# Mutating a minibinder against an SCP2 domain-containing protein

The surface this binder covers is a largely nonpolar, mostly helical patch near the C-terminus of an SCP2 domain-containing protein from Actinomycetes. The binder is a 68-residue miniprotein that meets it with helices 1 and 3.

Target sequence: MPDLSVEAISRLSPSELIALIDQLEPTTDGLADIDIDEIARLIDPAKLKGDEFVRLISGLQRLSGGTVDIARMGPQTFARLISGASKGQLDEVLSRPELRALILGEIFRRMTTHLRKEKARDVNAVVHWRFSGGSGEGGYDRYETVIADGACTVNRDMANSSRVTITMPPQDFLRLITSNASAPVLFMTGKLKLRGDLPFAAGMLSMFDLPKP

Starting binder: MTEEERKEFEKLIKMFIRLMKQYEENGDREDFEKLYKAMKKFLKTAKDDDDKDKMEFMLYYLEEYLKR

On the target, Pro184, Val185, Phe187 and Met188 form one helical stretch of the patch, and Leu198 to Met207 another, with Leu194 on a strand nearby. Binder helix 1 lies mainly against the first stretch, while helix 3 reaches both.

All structures and outcomes here are computed predictions of the interface, not measurements. Each step makes a mutation in the running best, initially the starting binder, and compares the two.

## Step 1: Y60Q

It seems that Y60Q, placed in the running best, is inconsequential for predicted binding. Tyr60, on binder helix 3, rests against the target's Leu198 and Pro199. Glutamine keeps Pro199 and trades Leu198 for Ala202, while the binder's Phe57 picks up Leu198. Contacts around target Val185 and Met188 also shuffle. An aromatic ring appears dispensable here, but the mutation is not kept.

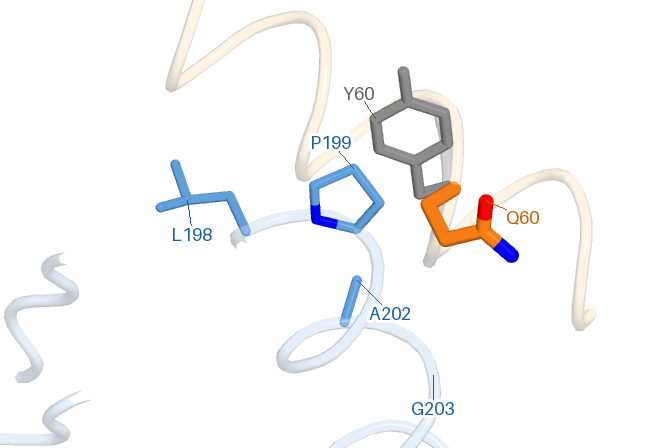
Y60Q near target Leu198, Pro199, Ala202 and Gly203, with the old side chain in gray, the new one in orange and target residues in blue. Here and below, any dashes link polar atoms that lie close in one sampled model; the description keeps to bonds found in a majority of the models.

## Step 2: Y61N

Y61N seems to diminish predicted affinity. Tyr61 of helix 3 spans the target's Pro184, Ala202, Leu205 and Ser206 and hydrogen-bonds to Asp209. With asparagine, the binder has no reliably modelled placement. A short polar side chain probably cannot cover this mostly nonpolar surface, so the tyrosine stays.

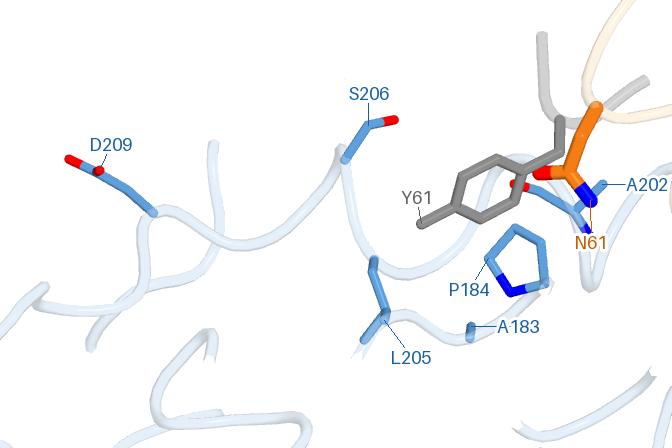
Y61N with target Pro184, Ala202, Leu205, Ser206 and Asp209.

## Step 3: R68K

R68K is worth a look, because it doesn't move predicted binding to the target. Arg68, the binder's C-terminal residue, only grazes target Leu210 and Pro211. Lysine keeps the positive charge but makes no lasting contact. There seems to be little to lose here, and the running best is unchanged.

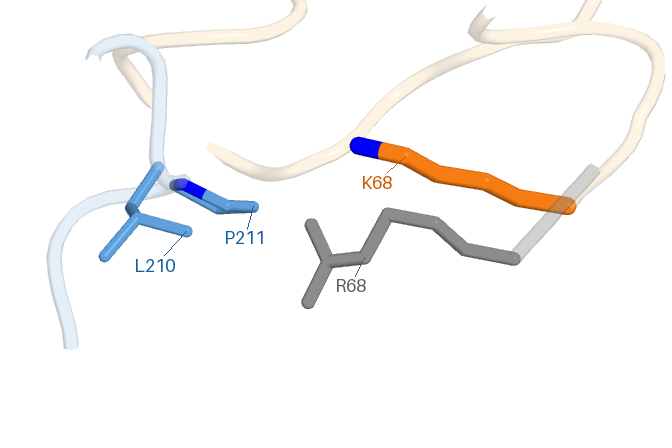
R68K beside target Leu210 and Pro211.

## Step 4: R68Y

With R68Y on the binder, computed binding is flat against the running best. Where arginine merely brushes the target's Leu210 and Pro211, tyrosine lies against both and hydrogen-bonds to the Pro211 backbone. The binder's Glu24 also no longer sits close to the like-charged target Asp209. These changes look helpful yet bring no gain, perhaps because contacts at a flexible chain end count for little. The mutation is set aside.

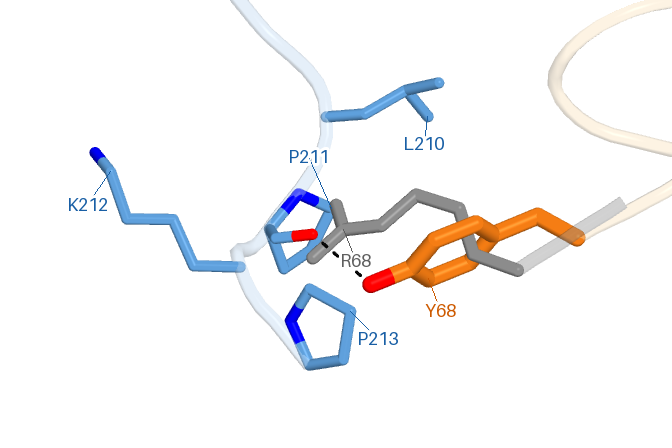
R68Y with target Leu210, Pro211, Lys212 and Pro213.

## Step 5: R68Q

Placed in the running best, R68Q appears to make no difference to modelled binding. Glutamine turns arginine's glancing touch into packing against target Leu210, which the binder's Tyr65 now reaches too. Binder Glu24 again parts from target Asp209. The terminal charge seems unnecessary, though removing it earns nothing, and Arg68 remains.

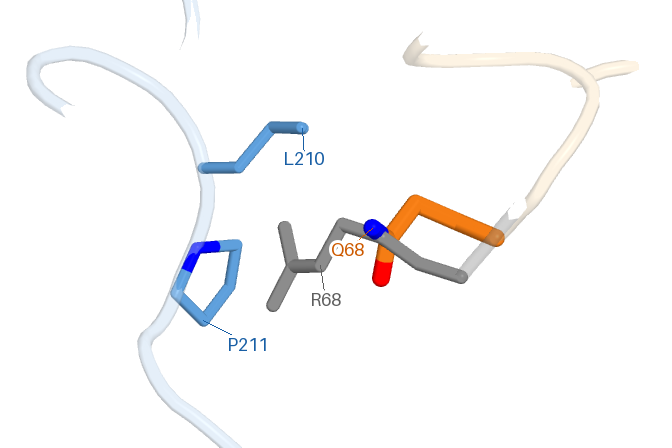
R68Q next to target Leu210 and Pro211.

## Step 6: F57Y

F57Y is predicted to weaken affinity. Phe57, on helix 3, sits at the heart of the interface among the target's Pro184, Phe187, Leu194, Ala201, Ala202 and Leu205. The tyrosine variant cannot be placed with confidence. Tyrosine adds only a hydroxyl, but in such a nonpolar pocket that group likely lacks both room and a hydrogen-bond partner. Phenylalanine is retained.

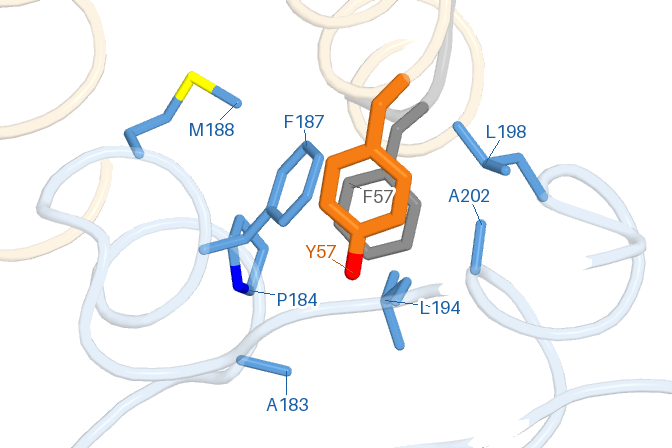
F57Y among target Pro184, Phe187, Met188, Leu194, Leu198 and Ala202.

## Step 7: Y60W

Y60W deserves a look, as it impairs predicted binding to the target. Tyrosine's contacts with target Leu198 and Pro199 give way to an uncertain binding arrangement, and the mutation is dropped. Since the smaller glutamine is tolerated, the bulky indole may fit poorly here, though no dependable structure shows a clash.

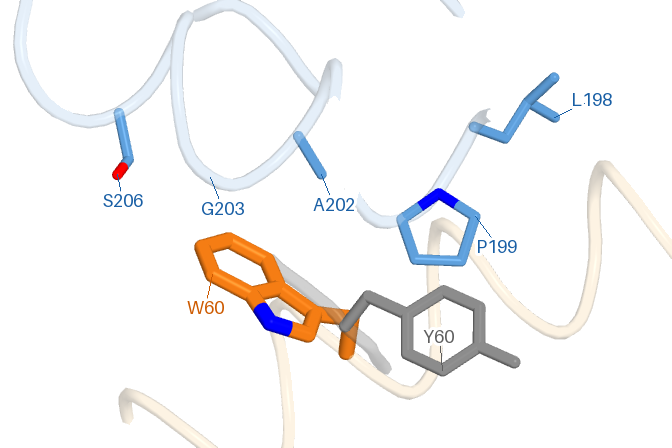
Y60W with target Leu198, Pro199, Ala202, Gly203 and Ser206.

## Step 8: Y61F

Y61F on the binder leaves predicted binding level with the running best. Phenylalanine gives up the hydrogen bond to target Asp209, but still covers Pro184, Ala202, Leu205 and Ser206 and adds Ala183. Elsewhere, binder Met58 gains target Pro184, binder Phe57 loses Ala201 and Leu205, and binder Arg68 approaches the target's like-charged Lys119.

Read alongside Y61N, this suggests that the ring matters more than the hydroxyl. With no advantage to the change, Tyr61 stays.

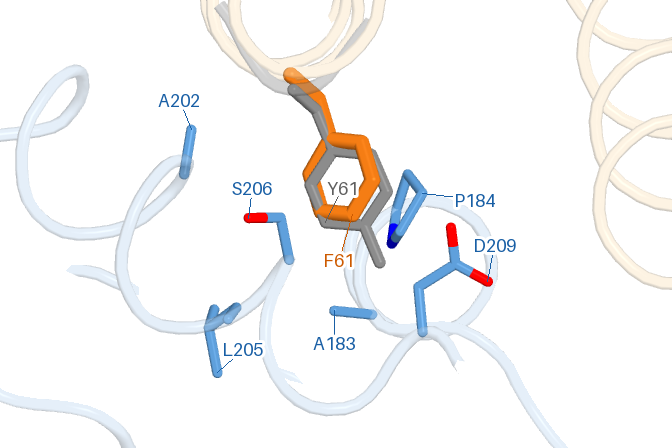
Y61F with target Ala183, Pro184, Ala202, Leu205, Ser206 and Asp209.

## Step 9: K54L

It seems that K54L, introduced into the running best, is unfavorable to predicted binding. Lys54 of helix 3 lies against the target's Phe187 and Met188. Leucine might look a natural partner for them, but the variant settles into no trustworthy pose and is discarded. Lysine can lay its long carbon chain on a nonpolar surface while keeping its charged tip in water, which leucine cannot imitate.

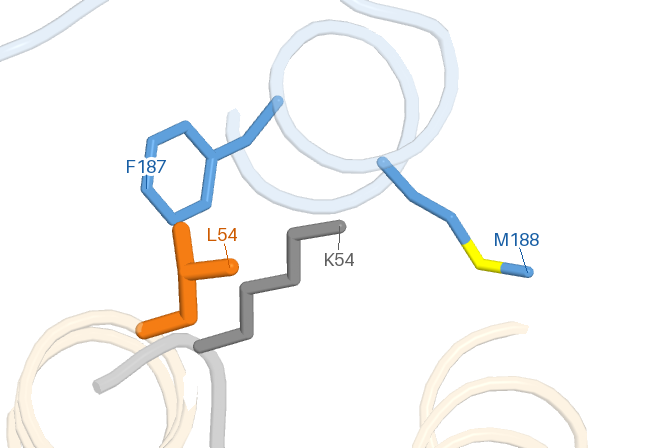
K54L beside target Phe187 and Met188.

## Step 10: Y60M

Y60M seems to lower computed affinity. Methionine replaces the ring that rests on target Leu198 and Pro199, and the modelled complex becomes uncertain. Bulk alone cannot account for position 60, since methionine is about the size of glutamine. Both tolerated residues, tyrosine and glutamine, have polar tips that may suit a partly exposed site, but this is only an inference. Tyr60 is kept.

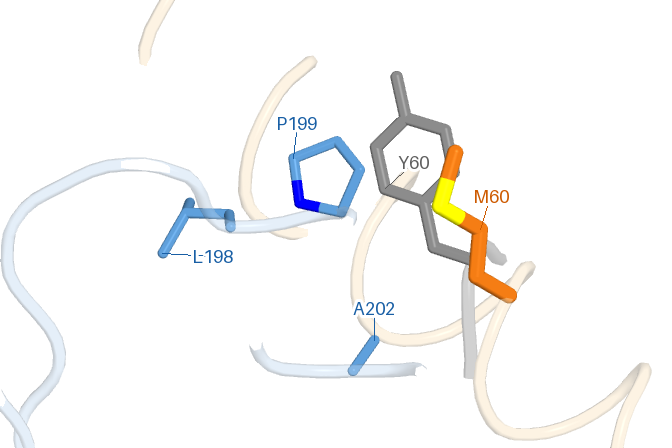
Y60M near target Leu198, Pro199 and Ala202.

## Step 11: Y23V

Y23V is worth examining, because it doesn't shift predicted binding. Tyr23, on helix 1, touches target Pro211, whereas valine has no steady partner. Along the same helix, Phe16 and Ile17 gain the target's Met188, Met20 gains Pro184, and Phe9 loses Met188. The Pro211 contact appears either expendable or offset by this rearrangement. The running best stands.

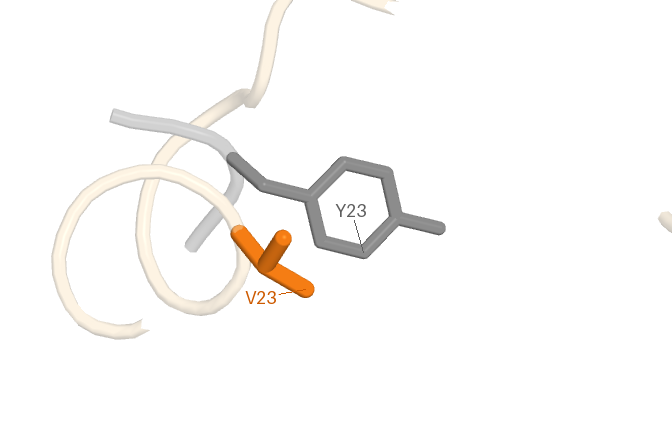
Y23V, with the old binder laid onto the new pose and no target residue close enough to draw.

## Step 12: K54F

With K54F on the binder, expected binding is down against the running best. Lysine's packing on target Phe187 and Met188 is replaced by no dependable arrangement, despite the chance of pairing aromatic rings. Both hydrophobic substitutions fare worse, which suggests that lysine's charge or its slender flexibility matters. These variants cannot separate the two, and Lys54 remains.

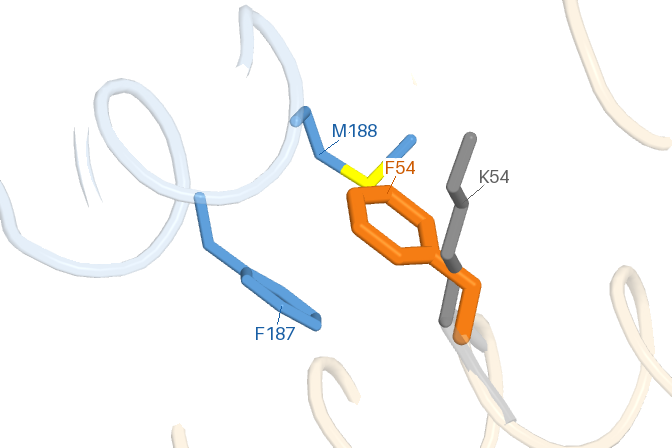
K54F beside target Phe187 and Met188, with the variant laid onto the earlier design's pose.

## Step 13: R68T

R68T, placed in the running best, seems to be of no consequence for modelled binding. Threonine loses arginine's faint touch on target Leu210 and Pro211. As with R68Q, binder Tyr65 gains Leu210 and binder Glu24 is no longer near target Asp209. Charged, aromatic and polar residues all perform alike here, so the mutation is not adopted.

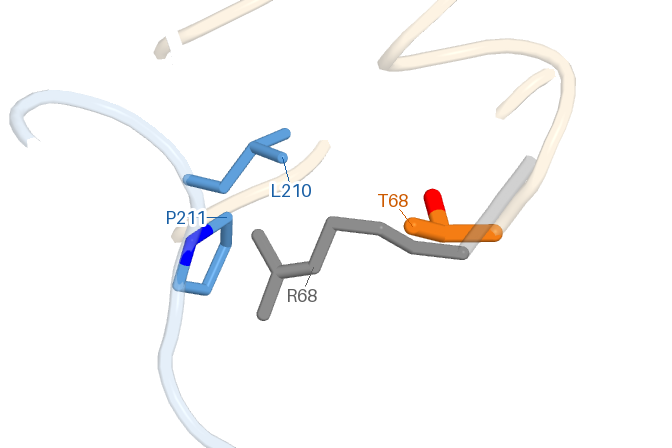
R68T near target Leu210 and Pro211.

## Step 14: E56I

E56I seems to enhance predicted affinity, and it becomes the running best. Neither glutamate nor isoleucine at this helix 3 position holds a steady contact with the target. Elsewhere, binder Met58 gains target Pro184, binder Tyr65 gains Leu210, and binder Glu24 leaves the vicinity of Asp209.

Each of those shifts also occurs in neutral steps, so the contacts do not explain the gain. Removing a charge next to Phe57 may help helix 3 settle on the nonpolar patch, but that is conjecture.

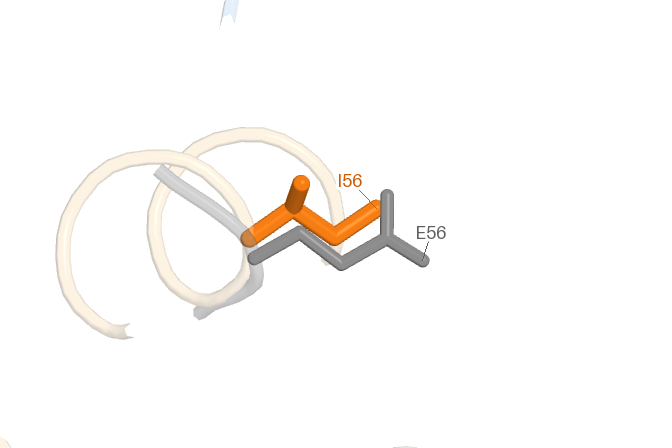
E56I, with no target residue close enough to draw.

## Step 15: I17F

I17F, added to the E56I design, is worth a look, because it greatly improves predicted binding to the target. Ile17 of helix 1 touches only target Val185, while phenylalanine extends across Pro184, Val185 and Met188. The broad ring probably covers nonpolar surface that isoleucine leaves open, outweighing the loss of contact between binder Tyr61 and target Ala202. The mutation is carried forward.

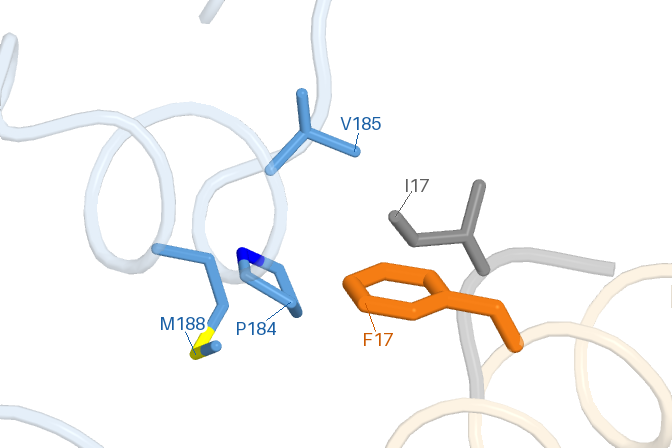
I17F with target Pro184, Val185 and Met188.

## The resulting design: E56I+I17F

The best design overall carries E56I+I17F. It is predicted to bind far better than the starting binder, with a confidently modelled interface.

Final binder: MTEEERKEFEKLIKMFFRLMKQYEENGDREDFEKLYKAMKKFLKTAKDDDDKDKMIFMLYYLEEYLKR

In this model, binder Ile56 does reach target Pro199, and binder Asp53 lies against Leu198. Binder Arg68 hydrogen-bonds to the backbone of target Ser206, while Tyr61 no longer bonds to Asp209.

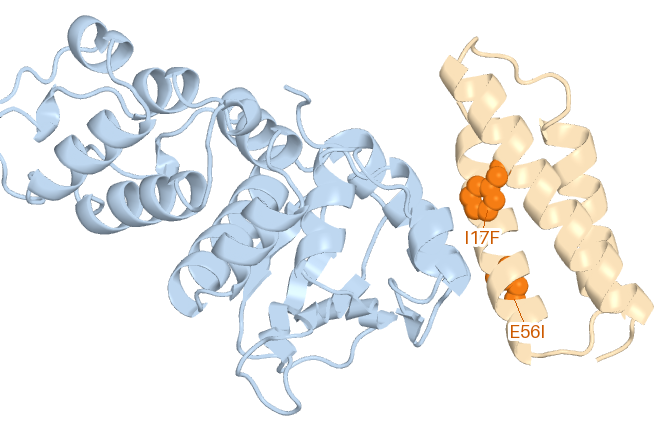
The final complex, with the target in pale blue, the binder in pale orange and the side chains that differ from the start as orange spheres.

## What this target wants from a binder

The predictions favor broad nonpolar coverage of the target's Pro184 to Met188 stretch and the adjoining pocket. Binder positions 17, 57 and 61 appear to carry the interface. They favor phenylalanine at 17 over Pro184, Val185 and Met188, phenylalanine at 57 against Phe187, Leu194 and Leu205, and tyrosine or phenylalanine at 61 over Pro184 and Ser206. Binder Phe9, Ile13, Phe16 and Met58 add packing around them, though none is tested by mutation.

At the margins, the predictions favor lysine at 54, isoleucine over glutamate at 56, and tyrosine or glutamine at 60. Positions 23 and 68 tolerate the substitutions tried but gain nothing from them.

The changes predicted to cost binding are a hydroxyl at 57, a short polar residue at 61, leucine or phenylalanine at 54, and tryptophan or methionine at 60. Added hydrophobicity is therefore favored only at particular positions, even on so nonpolar a surface.